Changing a nanobody at its interface with a bacterial CoA-binding protein

The starting design is a nanobody that rests against a bacterial CoA-binding protein, mainly through its CDR2 loop. No binder described here was made or assayed, so all structures and binding effects are predictions. Residues are numbered sequentially along each chain, not by an antibody scheme.

Target sequence: MRTIAVVGLSDRPDRESHIVAAYLQRHGYRIVPVNPAVREVLGERSYPDLAAIPPEVAIDVVDVFRKPEFIPAVVDDAIARGARAVWMQLGLAHNAAAEKARAAGLAVVMDRCIKVEHARWAAAHPHGQP

Starting nanobody: QVQLVESGGGSVQAGGSLRLSCAASGSIRNFYSMAWFRQAPGKGREGVAVINVIGPPSDAVKGRFTISQDNAKNTLYLQMNSLKPEDTAMYYCAAVDAATPLSFGIGIEDYQYWGQGTQVTVSS

The two are predicted to dock like this:
Amino acid sequence: MRTIAVVGLSDRPDRESHIVAAYLQRHGYRIVPVNPAVREVLGERSYPDLAAIPPEVAIDVVDVFRKPEFIPAVVDDAIARGARAVWMQLGLAHNAAAEKARAAGLAVVMDRCIKVEHARWAAAHPHGQP
Amino acid sequence: QVQLVESGGGSVQAGGSLRLSCAASGSIRNFYSMAWFRQAPGKGREGVAVINVIGPPSDAVKGRFTISQDNAKNTLYLQMNSLKPEDTAMYYCAAVDAATPLSFGIGIEDYQYWGQGTQVTVSS
Repeated sequence: MRTIAVVGLSDRPDRESHIVAAYLQRHGYRIVPVNPAVREVLGERSYPDLAAIPPEVAIDVVDVFRKPEFIPAVVDDAIARGARAVWMQLGLAHNAAAEKARAAGLAVVMDRCIKVEHARWAAAHPHGQP
Repeated sequence: QVQLVESGGGSVQAGGSLRLSCAASGSIRNFYSMAWFRQAPGKGREGVAVINVIGPPSDAVKGRFTISQDNAKNTLYLQMNSLKPEDTAMYYCAAVDAATPLSFGIGIEDYQYWGQGTQVTVSS
């Protein structure tokens, strides 16, 4: 099971962060919302930041829906929490933060929608085949 | 820059097992996808198993092969069980950088880094 912390996850169903998180949840991912303005999303408790997520929760991917000026702090937190990857959603990128994450051993994706890429992966790899 | 080196190939009887390794320079966590491909004599190169940051590990041989990675050793593995003569091929490790722009799907043409290959021969 992969756990995805969704930073900037909105409780409004029409927002891209919500649509993406709901998609991932339907496809068997554990979603951990990270948004200080929201108490619960998609039946999951929201945390004000990555550091507040209980340390026993392993975070595989940090999925970022925050403006670029906030990305460096999110990346610092992802590194400190031992995340395996940082995913900056469509239209979002930060080269210096990406370089820092990569130097710390994290995979980094920028300017891509994780829902779209998962759907492409699933269509190209039915039953887990390459 | 990035180098991939395969090992663990060899000759084995049908029904046997082999474990291939792929040593990577640089962290294997920095790749969007890593995969094993194979090429039998007279055939094109085909995907065998793949692992990436968002999807479950997958393989083309219906559970006989298992892809895995060890981040501490920067090594990708292919555990091959219940080997058959048709599995005889040169096996290649390949990778795609996570920073590389991706189009629709991940195919053989998207893999940027390739090892030299390791031969697997399965006798009947």

The backbone of CDR2 hydrogen-bonds to target R2 and Y29, while the loop's I54 lies against target W87, I114, E117 and H118. Nearby, binder V50 reaches target W121, H125 and P130. From CDR1, Y32 contacts target W87 and V109, and CDR3 meets target R102 and R120. Each variant is built on and compared with the template, the best design so far.

P57Q, in CDR2, is predicted to leave binding about the same. The proline grazes target G128, whereas the glutamine grazes target R2 in a shifted pose. Contacts gained with target R84 and V61 may offset those lost by binder Y32 and V50. The template keeps P57.

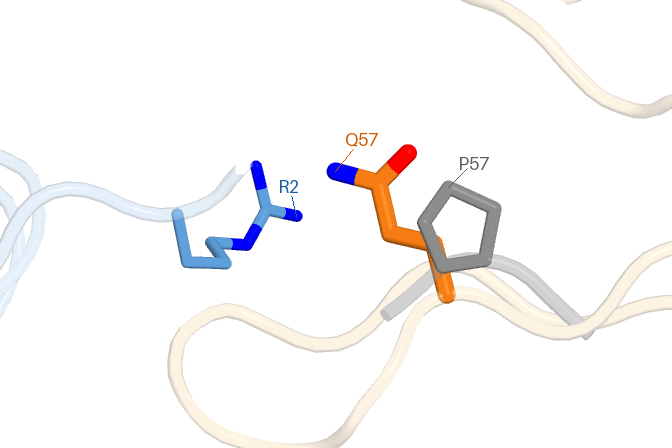
P57Q near target R2, with the old binder overlaid on the new pose; in close-ups the old side chain is gray, the new one orange and target residues blue. In every panel, a dashed line is a polar contact in that particular model; the text goes by what most predictions agree on, which may be fewer bonds.

Combining N52G in CDR2 with S103L in CDR3 is predicted to weaken binding. In the template, N52 rests on target W121 and bonds through its backbone to target R2, while S103 only brushes target E117 and R120. The variant has no reliable pose, and neither change can be blamed separately. Both are dropped.

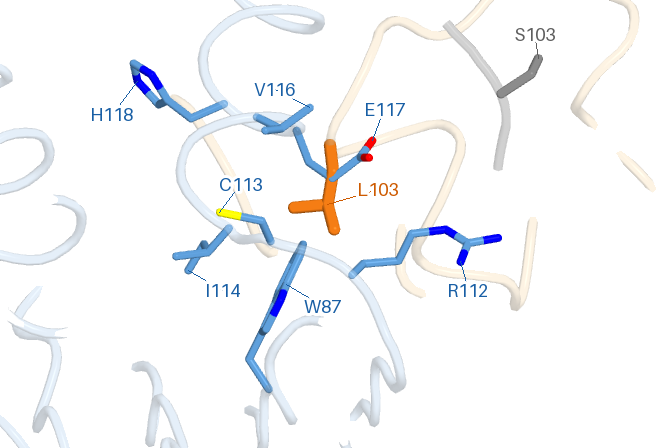
S103L overlaid on the template's pose, near target W87, I114, E117 and H118.

I54F is predicted to strengthen binding. The phenylalanine keeps the backbone bond to target Y29 and the contacts with target W87 and I114. As the pose shifts, it trades target E117 and H118 for packing on Y29, V61 and W121, and binder F37 reaches target P130. A broad, flat ring probably fills this aromatic-lined hollow better than isoleucine does. F54 enters the template.

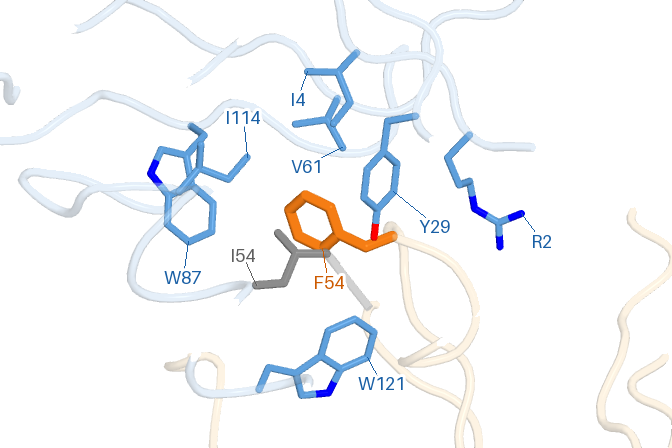
I54F among target Y29, V61, W87, I114 and W121.

With G55P and F104E together, predicted binding weakens sharply. Binder G55 lies lightly against target R2 and W121, and F104 packs on target W87, E117 and W121. No dependable pose emerges. Proline may strain CDR2, or glutamate may be repelled by target E117, but the pair cannot distinguish these possibilities. The template stands.

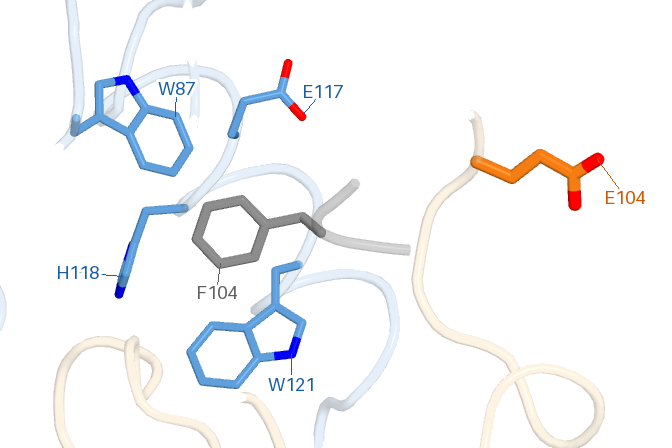
F104E overlaid on the template's pose, beside target W87, E117, H118 and W121.

Two CDR3 changes, L102P and I108A, are predicted to strengthen binding. L102 has no lasting target contact, but P102 packs against target R112 and E117. Position 108 stays off the target either way. Binder Y32 also regains target V109. Proline might steady the loop, though its contribution is not isolated. Both changes are carried forward.

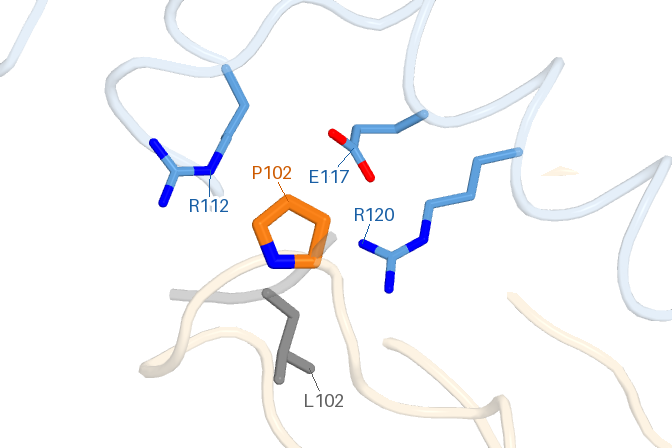
L102P near target R112, E117 and R120, with the old binder overlaid on the new pose.

For G55A, the prediction is weaker binding. The added methyl group packs on target W121, which glycine hardly reaches. However, binder A35 and F37 lose target P130, and V50 loses a backbone bond to target G128. In this template, the local gain seems to cost more elsewhere, and G55 stays.

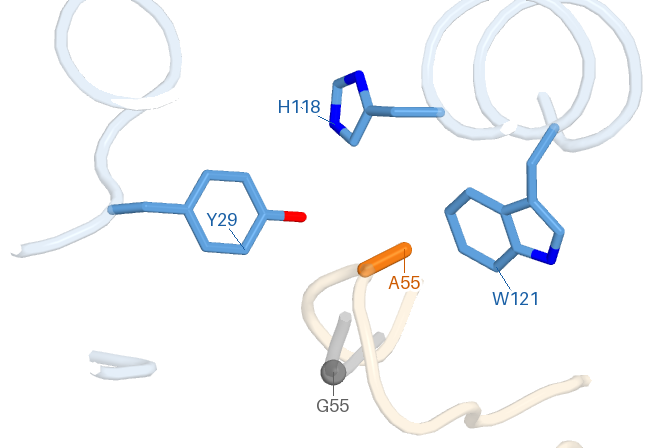
G55A near target Y29, H118 and W121, with the old binder overlaid on the new pose.

F54A is predicted to weaken binding greatly. The template's ring touches target Y29, W87, I114, H118 and W121, and without it the nanobody has no well-defined pose. Alanine presumably leaves the hollow largely empty. F54 is retained.

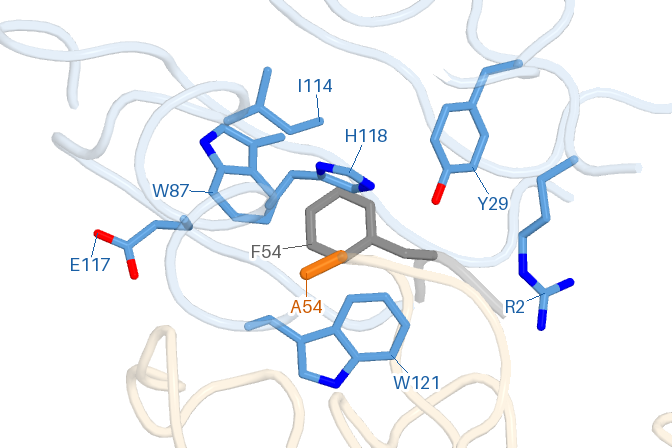
F54A overlaid on the template's pose, among target Y29, W87, I114, H118 and W121.

N52F is predicted to weaken binding. Like asparagine, phenylalanine packs on target W121 and keeps the backbone bond to target R2. But the pose moves, and binder A35, F37 and V50 lose their contacts with target G128 and P130. The ring may be too bulky to fit without displacing the nanobody, and it is not kept.

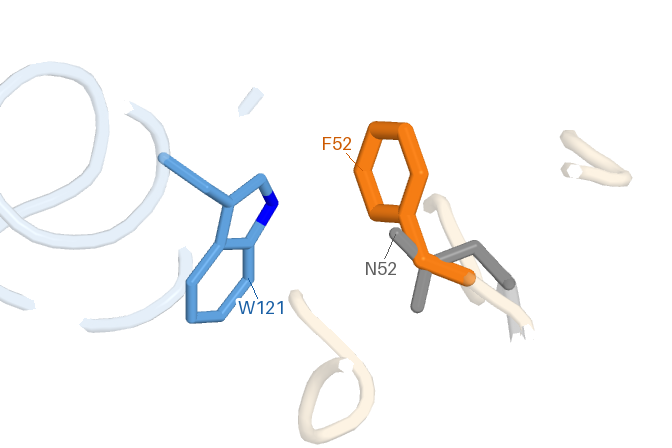
N52F beside target W121.

Y111V, in CDR3, brings a large predicted weakening of binding. The tyrosine makes only glancing contact with target P130, yet the variant lacks a credible pose. So slight a contact does not explain the result; the tyrosine may support the loop's own shape. It remains in the template.

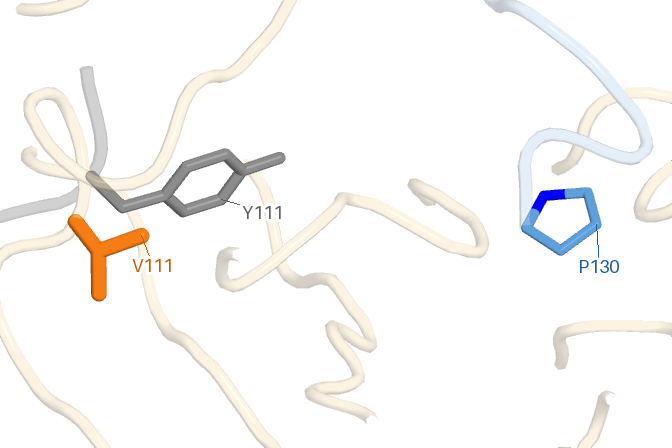
Y111V near target P130.

N52G on its own is predicted to strengthen binding. Glycine gives up the packing on target W121 but preserves the backbone bond to target R2, and binder F54 gains target E117. Removing the side chain may let CDR2 settle more comfortably. The earlier loss with this change could therefore reflect S103L or the different template. G52 is adopted.

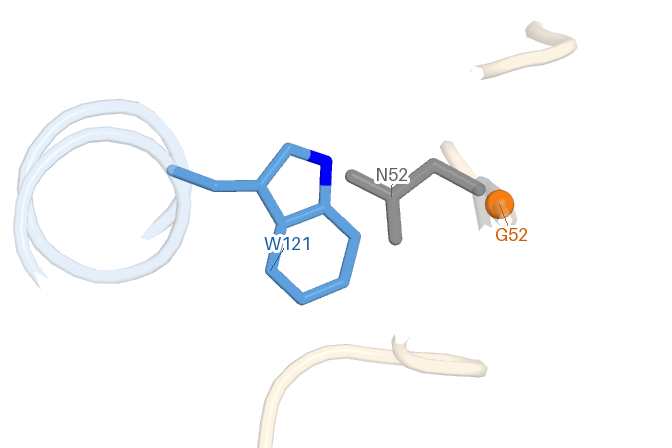
N52G beside target W121.

I51V, in CDR2, is predicted to make binding much weaker. The isoleucine scarcely touches target R2, but removing a single methyl group leaves no trustworthy pose. The contacts offer no explanation, although I51 may brace the loop internally. The template is unchanged.

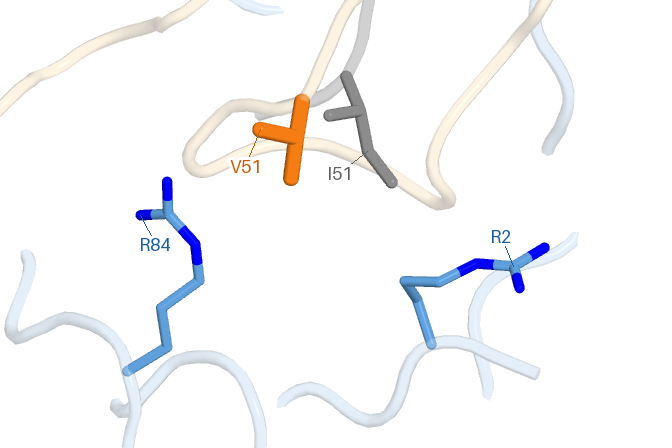
I51V near target R2 and R84.

Pairing G52Q with F104A is predicted to weaken binding severely. G52 supplies its backbone bond to target R2, while F104 by now only skims target R120. The variant's placement is uncertain. Glutamine could crowd position 52, but the loss of the CDR3 ring may also matter. Neither change is kept.

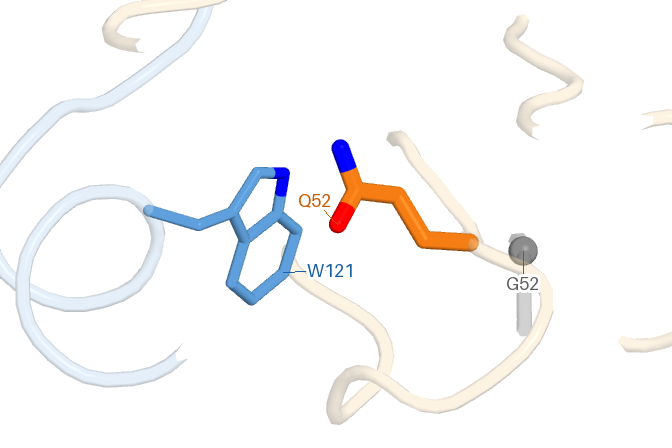
G52Q beside target W121.

With S58F, in CDR2, binding is predicted to weaken greatly. Neither side chain holds a stable target contact. The pose nevertheless shifts, and although binder V53 gains target W87, A35, F37 and V50 all come off target P130. The effect appears indirect, and S58 stays.

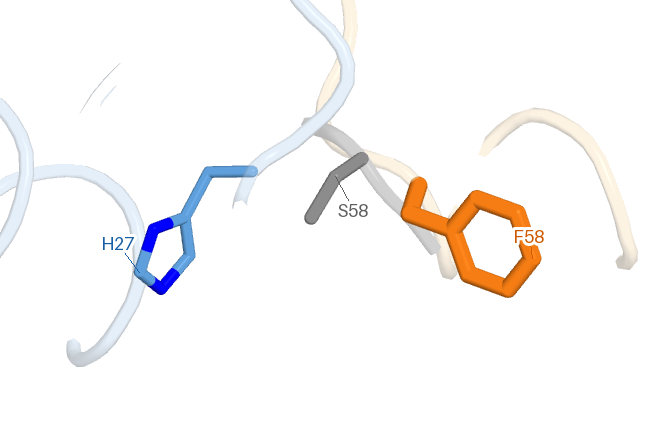
S58F shown with target H27.

G55A together with P101T, in CDR3, is predicted to strengthen binding. A55 packs on target W121 and now also forms a backbone bond to target R2. T101 gives up the proline's contact with target R112, while binder V53 gains target W87 and F104 gains target V109. G55A alone fared worse on an earlier template, so its value may depend on G52 or T101, or the benefit may come from T101 itself. Both changes join the template.

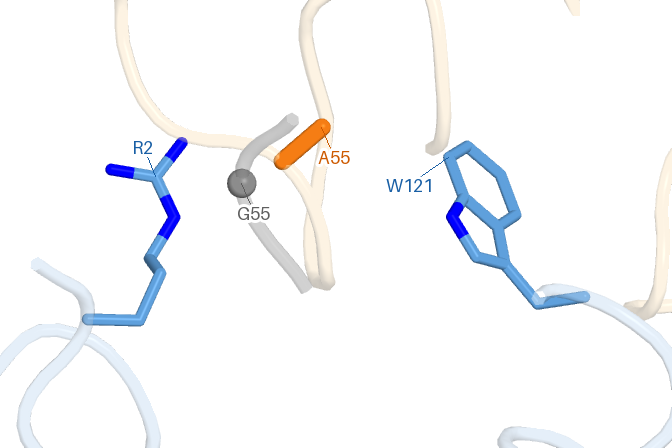
G55A beside target R2 and W121.

F54I combined with A55D is predicted to weaken binding sharply. These replace the ring in the hollow and the methyl group on target W121, and no convincing pose results. Isoleucine has already compared unfavorably with phenylalanine, and a charged aspartate may be poorly suited to lying against tryptophan. Their shares cannot be separated, and both are discarded.

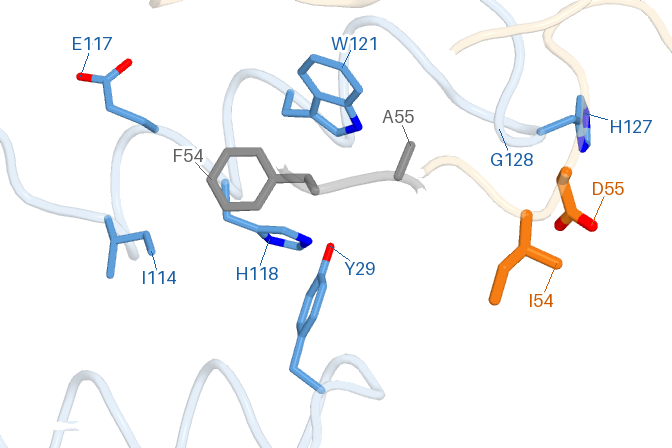
F54I and A55D overlaid on the template's pose, near target Y29, I114, E117, H118 and W121.

V50P, in CDR2, is predicted to leave binding far weaker. The valine packs on target P130, whereas the proline variant cannot be placed reliably. Proline lacks a backbone NH and may distort the strand leading into the loop. V50 is retained.

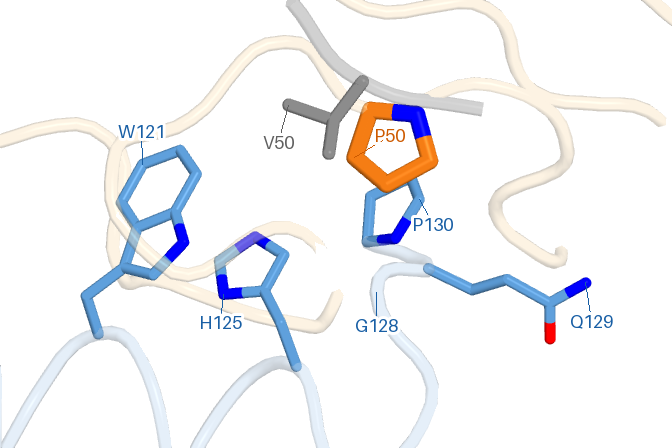
V50P overlaid on the template's pose, near target W121, H125, G128 and P130.

The prediction for G52I is a large weakening of binding. Isoleucine packs on target W121 but loses the backbone bond to target R2, and binder A35, F37 and V50 leave target P130. As with phenylalanine here, added bulk seems to unseat other contacts. Glycine stays.

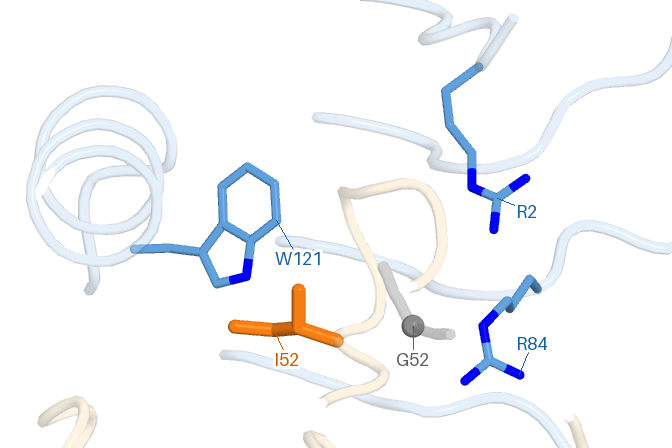
G52I near target R2, R84 and W121.

F54L is predicted to weaken binding greatly. Leucine keeps the backbone bond to target Y29 and still touches target W87, I114 and H118, but no longer packs on target Y29, E117 or W121. Binder Q69 also loses its hydrogen bond to target R84. Being hydrophobic is apparently not enough without the ring's reach, so F54 remains.

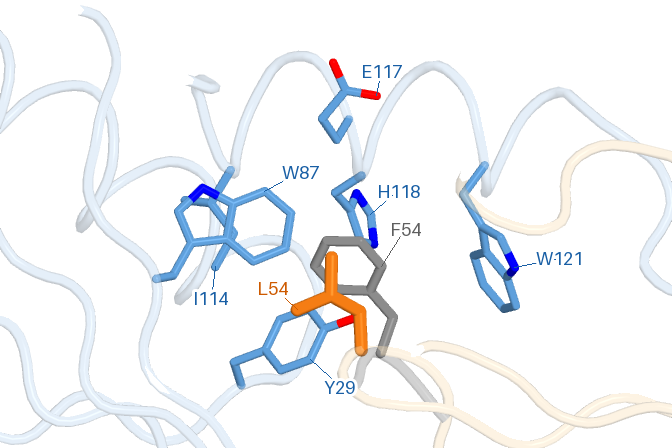
F54L among target Y29, W87, I114, E117, H118 and W121.

The best design overall carries N52G, I54F, G55A, P101T, L102P and I108A. It is predicted to bind far more strongly than the start, and its modelled interface is a confident one.

Final nanobody: QVQLVESGGGSVQAGGSLRLSCAASGSIRNFYSMAWFRQAPGKGREGVAVIGVFAPPSDAVKGRFTISQDNAKNTLYLQMNSLKPEDTAMYYCAAVDAATTPSFGIGAEDYQYWGQGTQVTVSS

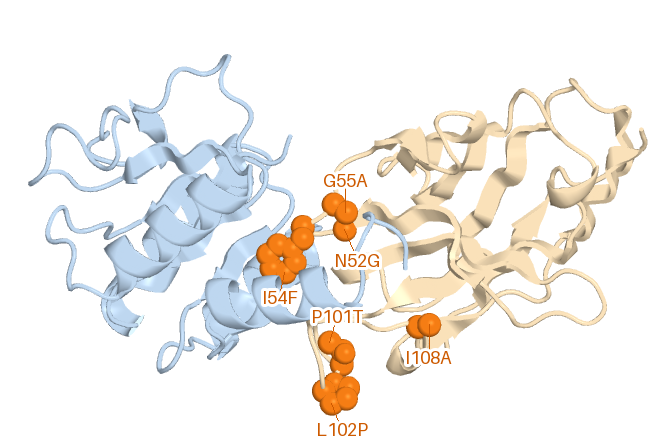
The final complex, with the target pale blue, the binder pale orange and side chains that differ from the start as orange spheres.

For this target, the predictions favor phenylalanine at binder position 54, spanning the hollow formed by target Y29, W87, I114, E117, H118 and W121. They favor small residues around it, with glycine at 52 and, in the final context only, alanine at 55, where the loop's backbone bonds to target R2. Binder A35, F37 and V50 provide nonpolar packing on target P130, a contact lost in several variants with weaker predicted binding. Aromatic Y32 and F104 cover target V109 and its surroundings, and polar N30 and Q69 bond to the backbone of target G105 and to target R84, respectively.

The predictions argue against smaller aliphatic residues at binder position 54, bulk at 52 or 58, and proline at 50. They also favor leaving I51 and Y111 intact, even though these binder residues make little direct contact with the target.